Target, DUF1059 domain-containing protein: MPTMACIDCGDVVFEADTWQAMLVKMMPHYLEAHHDVIAGDTELPREEWMARFMDAYRAAEEHQSKAV

Starting minibinder: PAWRRLFSKPNPSPEDNLEQMEYLMDAGKRIVKLYLRVRRAGMRRLARRLRRRIIRHFREAGGSGKSAFRLVEETLAFAREIERIVRNA

Backbone model:
């Protein structure tokens, strides 16, 4: 099961079978710690965040397959 | 609705994945903004109840092995429930 840390702070680790589940599972952490990201109060373009998330998820997928 | 077709695709393209992500992020954003609005309005007991429900919803949805379709369906329904609670408060 892919495992990745929060791409914004690195403090919390998540584990999920799909990127959709990973995204959904991260929402409680973002509600608690990253209001600015959810509310759109950052200068970071949303498309850039989405790309960073998908890259991290794909790296987590690749790392899982190598950890055997 | 258009999301039903998008999330039903057996082999989503990279472009489909980005569109799915936007949909899920938009749904989550709607829910969190409603919570923040309630908190900002000083409705502390309601805000605390919403916070617990939101955390539970996302942890259970993400941890259950649900399909992408089921995840978005349940999250959109949850957003509508939260909207009703806030509107009637």
């Amino acid at each position: 099961m892919p495992t990745m840390a929060c791409i914004d702070c690195g403090d919390v680790v998540f584990e999920a079978d799909t990127w959709q589940a990973m995204l959904v599972k991260m929402m409680p952490h973002y509600l608690e710690a990253h209001h600015d990201v959810i509310a759109g109060d950052t200068e970071l373009p949303r498309e850039e965040w989405m790309a960073r998330f998908m890259d991290a998820y794909r790296a987590a997928e690749e790392h899982q397959s190598k950890a055997v | 609705p258009a999301w039903r077709r998008l999330f039903s695709k057996p082999n989503p393209s990279p472009e489909d994945n980005l569109e799915q992500m936007e949909y899920l992020m938009d749904a989550g954003k709607r829910i969190v903004k409603l919570y923040l609005r309630v908190r900002r309005a000083g409705m502390r007991r309601l805000a605390r109840r919403l916070r617990r429900r939101i955390i539970r919803h996302f942890r259970e949805a993400g941890g259950s092995g649900k399909s992408a379709f089921r995840l978005v369906e349940e999250t959109l329904a949850f957003a509508r429930e939260i909207e009703r609670i806030v509107r009637n408060a």

All structures here are computed models of the binder with its target, and all outcomes are predictions rather than measurements.

## Variant 1

Applied to the starting design, L18→F + L24→E + I55→T is predicted to be roughly binding-neutral. On binder helix 2, F18 keeps the leucine's contact with target M50 and also reaches A51 and M54. E24 only grazes target L23 and V24, where leucine rested against Q20 and L23, and T55 on helix 3 loses target L31. Binder E22 also loses contact with target R46 and M50. Gains and losses may cancel, and the starting design stays.

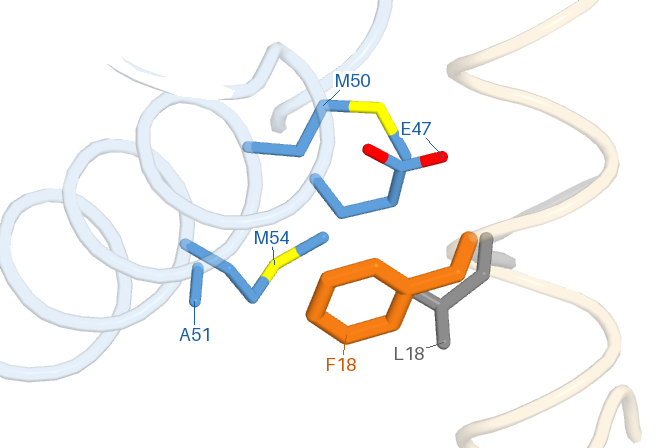
L18→F beside target M50, A51 and M54, with the old side chain in gray, the new one in orange and target residues in blue. These views use one predicted model apiece and draw its polar contacts as dashes; the text counts only contacts that most of the models share.

## Variant 2

With N17→F + A61→N, the binder is predicted to bind the target less tightly. F17 on helix 2 lies against target W19, as the asparagine did, and position 61 on helix 3 still only brushes target V24. The contacts do not explain the drop, and neither mutation is kept.

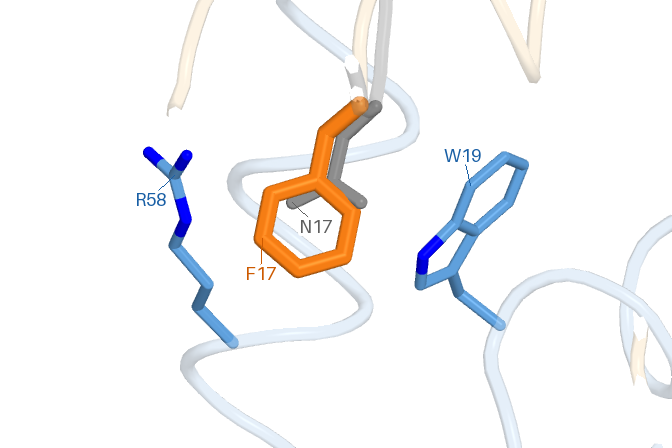
N17→F with target W19 and R58.

## Variant 3

The prediction for I54→L + G62→L on this target is a large impairment. On binder helix 3, L54 keeps the contact with target L31. L62 sits against target K25, where glycine only skimmed A21, V24 and K25. Elsewhere, binder M25 loses target M50, binder I55 loses target P28, and the backbone of binder E22 loses its hydrogen bond to target R46. A bulky side chain in place of glycine may shift the whole binder, though neither mutation is tested alone.

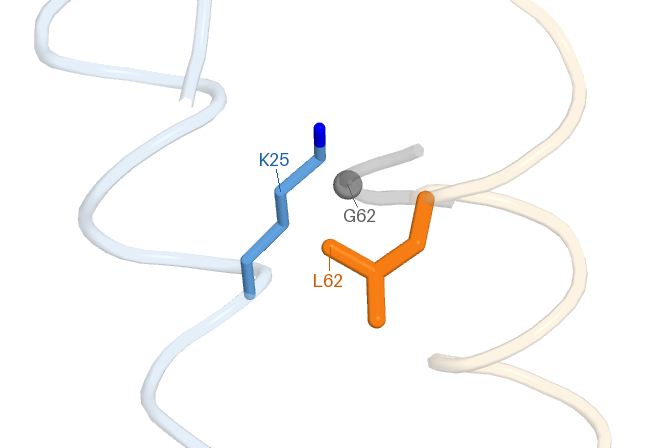
G62→L near target K25, with the old binder laid onto the new pose.

## Variant 4

Applied to the best design so far, L18→Y + F58→Q + R59→E is predicted to disfavor binding. Binder Y18 touches target A51 as well as M50, while E59 gives up the arginine's faint contact with target P28. Q58 on helix 3 meets the same target residues as the phenylalanine: V24, M27 and P28. These are all nonpolar, so a polar amide probably suits them less well than an aromatic ring.

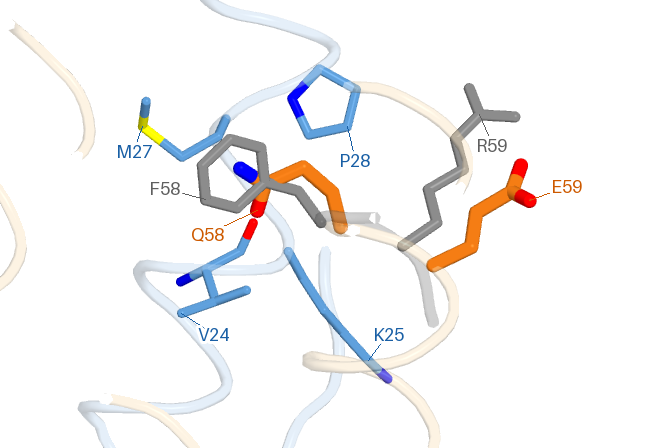
F58→Q + R59→E facing target V24, K25, M27 and P28.

## Variant 5

With N17→D + F58→R, the binder is expected to hold the target less tightly. Binder D17 stays against target W19 and adds a salt bridge to target R58. The binder's new arginine at 58 keeps target P28 but leaves V24 and M27, reaching F14 and K25 and hydrogen-bonding to the K25 backbone. Uncovering that nonpolar patch plausibly costs more than the new polar contacts return.

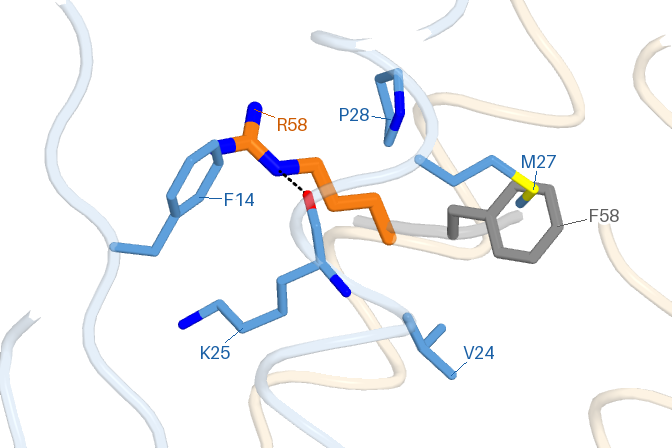
F58→R among target F14, V24, K25, M27 and P28.

## Variant 6

K29→M + A68→D is modelled as a probable impairment on this target. Position 29 on binder helix 2 trades its contact with target A39 for one with I38. D68 on helix 4 remains against target Q20 and adds a hydrogen bond to it. The contacts offer no clear cause, although stripping water from an aspartate at the interface may cost more than the bond repays.

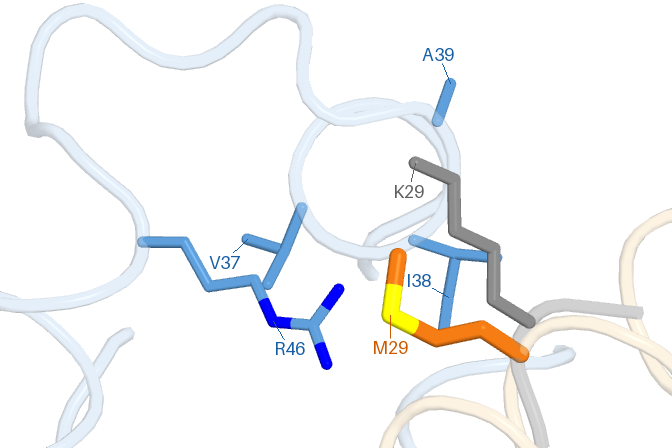
K29→M near target V37, I38, A39 and R46.

## Variant 7

Applied to the best design so far, L18→I + M25→R + F58→Q strongly disfavors binding in the prediction. Binder I18 still meets target M50. On helix 2, R25 loses the methionine's contacts with target W49 and M50, touches L23, and brings a positive charge close to target R46. Binder Q58 again lies on the nonpolar patch, now with hydrogen bonds to the backbone of target V24 and K25. Variant 4 shares F58→Q and suffers less, which suggests that lost packing and charge repulsion at position 25 add to the harm.

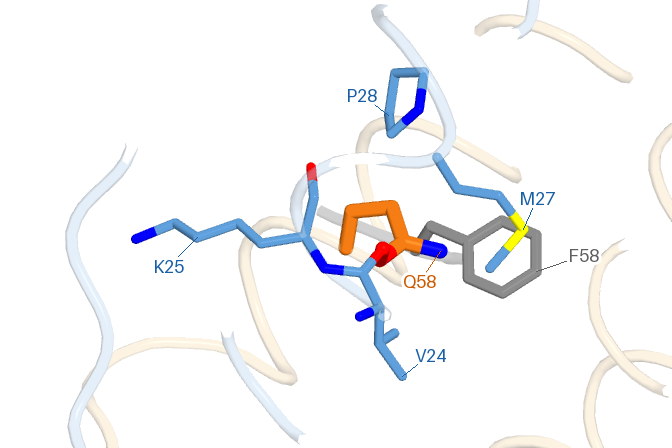
F58→Q with target V24, K25, M27 and P28.

## Variant 8

With L24→A + L71→N, the binder is predicted to bind far less tightly. Originally, L24 on helix 2 rests against target Q20 and L23, and L71 on helix 4 against target Q20 and A21. The mutant cannot be placed reliably on the target, so its contacts are unknown. Shortening one leucine and making the other polar likely removes hydrophobic support around this target helix.

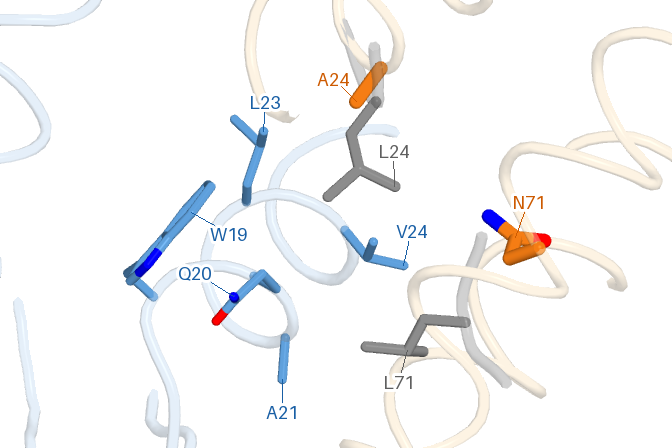
L24→A + L71→N with target W19, Q20, A21, L23 and V24.

## Variant 9

For I54→M + G63→Y + A68→L, the computed result is a probable impairment. Binder M54 keeps target L31, Y63 finds no lasting partner, and L68 stays against target Q20. Nearby, binder L71 loses target Q20 and A21, perhaps because the larger residue at 68 holds helix 4 away. New contacts from binder M25 to target I38 and from binder V32 to target H35 apparently do not compensate.

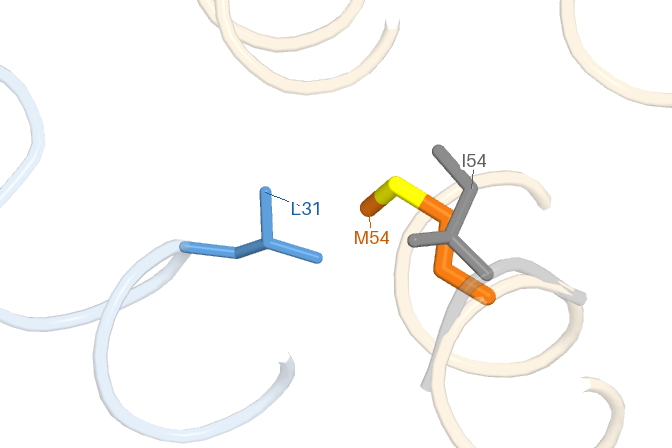
I54→M beside target L31.

## Variant 10

Applied to the best design so far, I54→Q + F58→H is expected to disfavor binding. Both helix 3 positions keep their partners: target L31 for Q54, and target V24, M27 and P28 for H58. Each new side chain is more polar than the old one, however, and probably gains less from covering a hydrophobic surface. Touching the same residues does not guarantee an equally good chemical match.

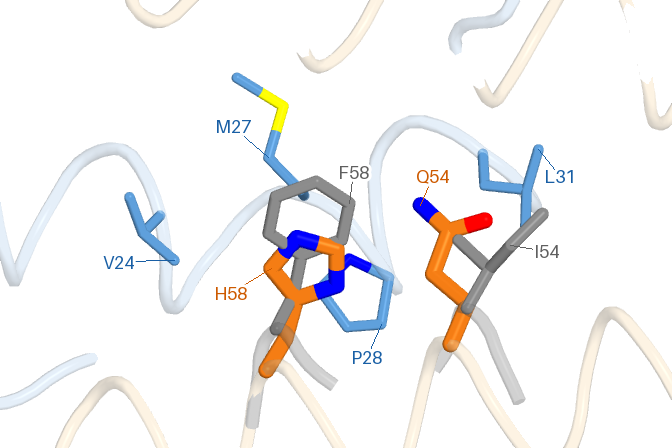
I54→Q + F58→H facing target V24, M27, P28 and L31.

## Variant 11

With F58→V + R59→L, the modelled binder appears to bind less tightly. Binder V58 touches target V24, K25 and P28 but no longer reaches M27. L59 makes no stable contact, and binder I55 loses target P28. Valine is hydrophobic but short, so position 58 may need reach as well as nonpolar character. The starting design is still the best so far.

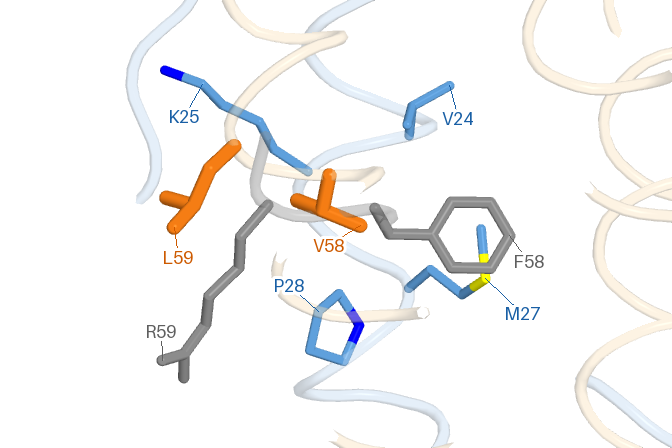
F58→V + R59→L with target V24, K25, M27 and P28.

## Variant 12

The prediction for N17→Q + K33→R on this target is a large improvement. Binder Q17, one methylene longer than asparagine, stays against target W19 and now hydrogen-bonds to target W19 and R58. Farther along helix 2, K33 had no lasting partner, whereas R33 lies against target A39, hydrogen-bonds to its backbone and forms a salt bridge with target D41.

The pair seems to fasten both ends of the helix's hydrophobic face, though their separate shares are unknown. The backbone hydrogen bond from binder E22 to target R46 disappears, so it looks dispensable. Both mutations are carried forward.

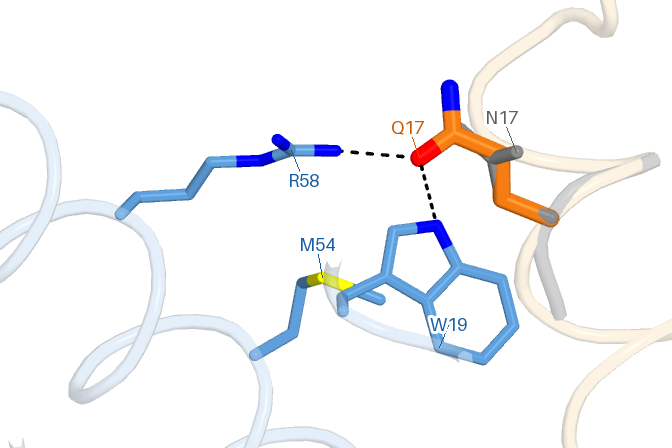
N17→Q with target W19, M54 and R58.

## Variant 13

Applied to the new best design so far, Q17→E + Q20→I + D26→E is predicted to be about binding-neutral. Binder E17 keeps its packing and hydrogen bond with target W19 and pairs with target R58 through a salt bridge. I20 still touches target W19 but cannot hydrogen-bond to target Q20, and E26 preserves the salt bridge to target R46. Most interactions survive in similar form, which may explain the even result. None of these mutations is kept.

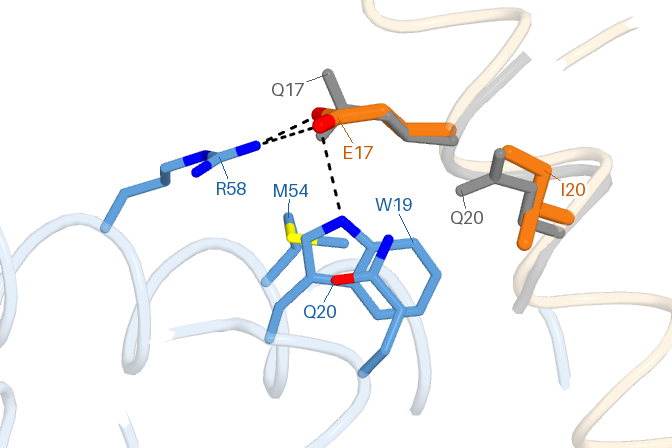
Q17→E + Q20→I near target W19, Q20, M54 and R58.

## Variant 14

With E22→D + M25→T + A61→E, the binder is expected to bind much less tightly. No dependable bound arrangement emerges, so only the old contacts can be read. Binder E22 touched target M50, M25 lay across target R46, W49 and M50, and A61 brushed target V24. Losing the long methionine is a plausible cause, in line with variant 7, but the other mutations may contribute.

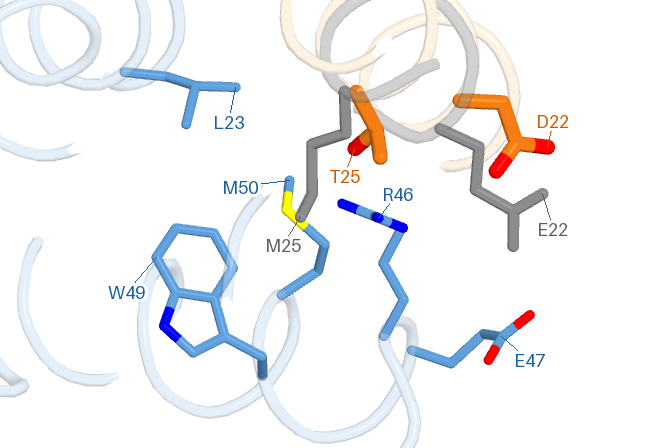
E22→D + M25→T with target L23, R46, E47, W49 and M50.

## Variant 15

M25→G + D26→V + F58→M is modelled as a severe impairment. Again the binder's position is too uncertain to assign contacts. Glycine removes the side chain that covered target W49 and M50 and tends to destabilize helices. Valine cannot form the salt bridge to target R46, and methionine replaces the ring over target V24, M27 and P28. Any of these could matter.

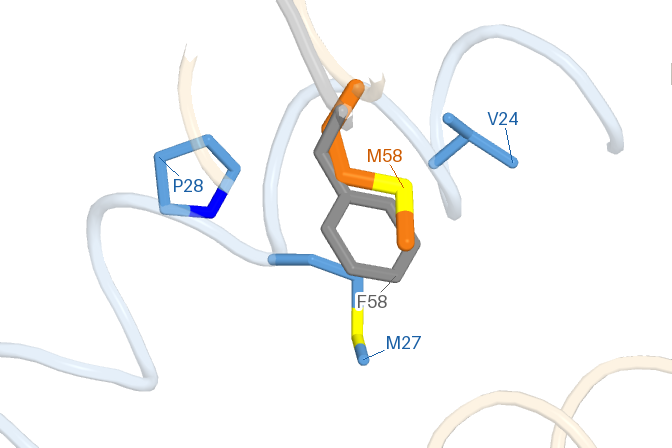
F58→M with target V24, M27 and P28.

## Variant 16

Applied to the best design so far, G28→M + L34→A + Y35→R is predicted to favor binding. On helix 2, G28 made only glancing contact with target M27 and I38, whereas M28 settles against target L23, V24 and M27. Position 34 has no persistent target contact before or after, and R35 only grazes target L31, which the tyrosine covered. Binder L24 gains target W19, while binder V32 and I55 lose target L31 and P28 respectively.

Filling the space over a hydrophobic patch with methionine is the likeliest source of the gain, but no variant isolates it. All three mutations are carried forward.

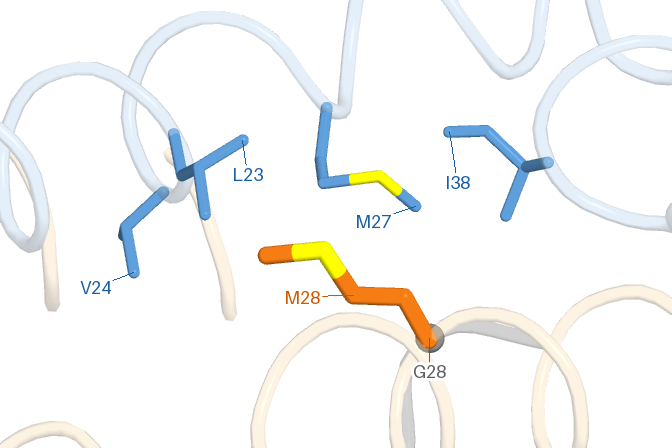
G28→M among target L23, V24, M27 and I38.

## Variant 17

With R59→E + A61→L, the binder is predicted to bind about as tightly as the best design so far. On helix 3, E59 and L61 turn faint contacts with target P28 and V24 into closer ones. Binder M21 gains target L23 and W49 but loses M54, binder L24 loses target W19, and binder K29 comes near the like-charged target R46. These shifts may offset each other, and the mutations are not kept.

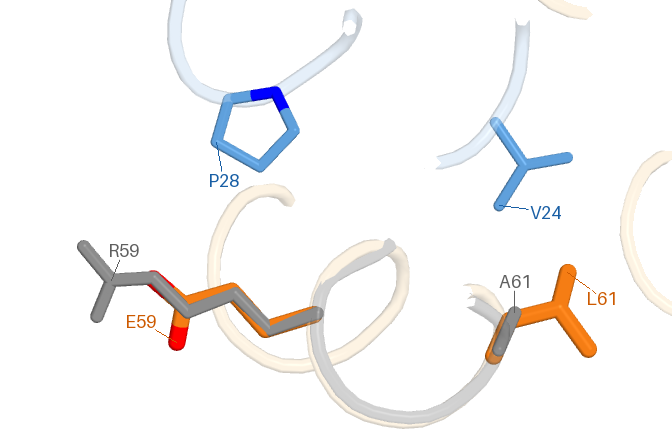
R59→E + A61→L beside target V24 and P28.

## Variant 18

For R33→K + R35→K, the computed result is a probable wash. Binder K33 stays against target A39 but lacks the arginine's hydrogen bond to that backbone and its salt bridge with target D41. K35 loses a marginal contact with target L31. The polar contacts of R33 thus seem unnecessary in this background, which hints that Q17 supplies much of the gain in variant 12. The design keeps both arginines.

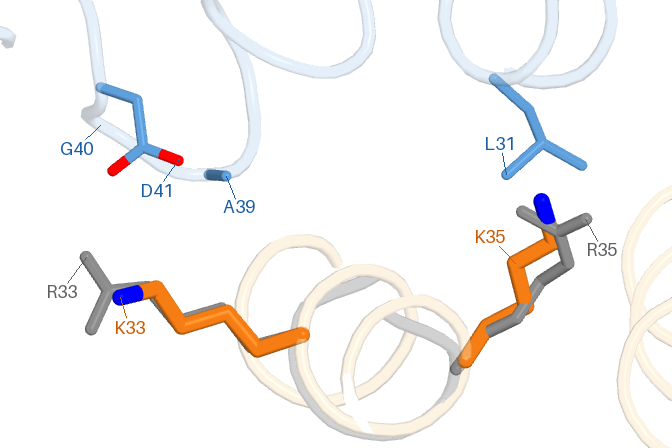
R33→K + R35→K with target L31, A39, G40 and D41.

## The best design and what the target wants

The best design overall is variant 16, which carries N17→Q + G28→M + K33→R + L34→A + Y35→R. It is predicted to bind far better than the starting design, and its interface is modelled with confidence.

Final sequence: PAWRRLFSKPNPSPEDQLEQMEYLMDAMKRIVRARLRVRRAGMRRLARRLRRRIIRHFREAGGSGKSAFRLVEETLAFAREIERIVRNA

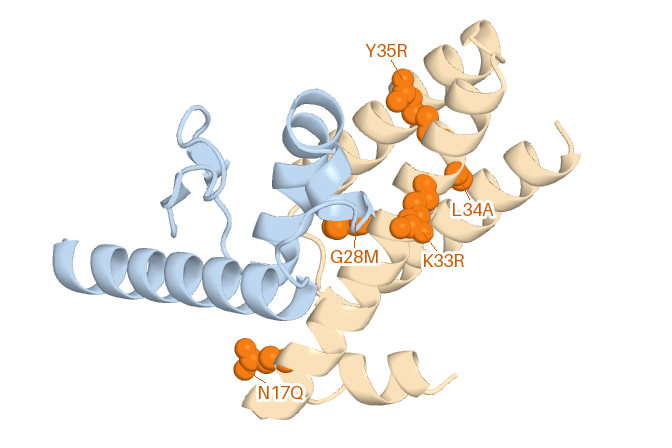
The whole final complex, with the target in pale blue, the binder in pale orange and the side chains that differ from the start as orange spheres.

The predictions favor a broad hydrophobic face with polar contacts at its edges, although each position's role is inferred from mutations made in combination. On binder helix 2, that means methionines at 21 and 25 over the target surface formed by W19, W49, M50, F53 and M54, with leucine at 24 and a long nonpolar residue such as methionine at 28 around target L23. On helix 3, phenylalanine at 58 is preferred over target V24, M27 and P28, since every variant that replaces it fares worse. Isoleucine at 54 covers target L31, and on helix 4 a small residue at 68 and leucine at 71 appear to suit target Q20 and A21.

At the edges, the models favor glutamine at binder position 17 to reach target W19 and R58, with glutamate apparently tolerated. Aspartate or glutamate at 26 pairs with target R46, and either arginine or lysine serves at 33. The predictions argue against polar or short side chains at binder position 58, positive or small ones at 25, and removing the leucines at 24 and 71 together. More tentatively, they also argue against added bulk at 62 or 68.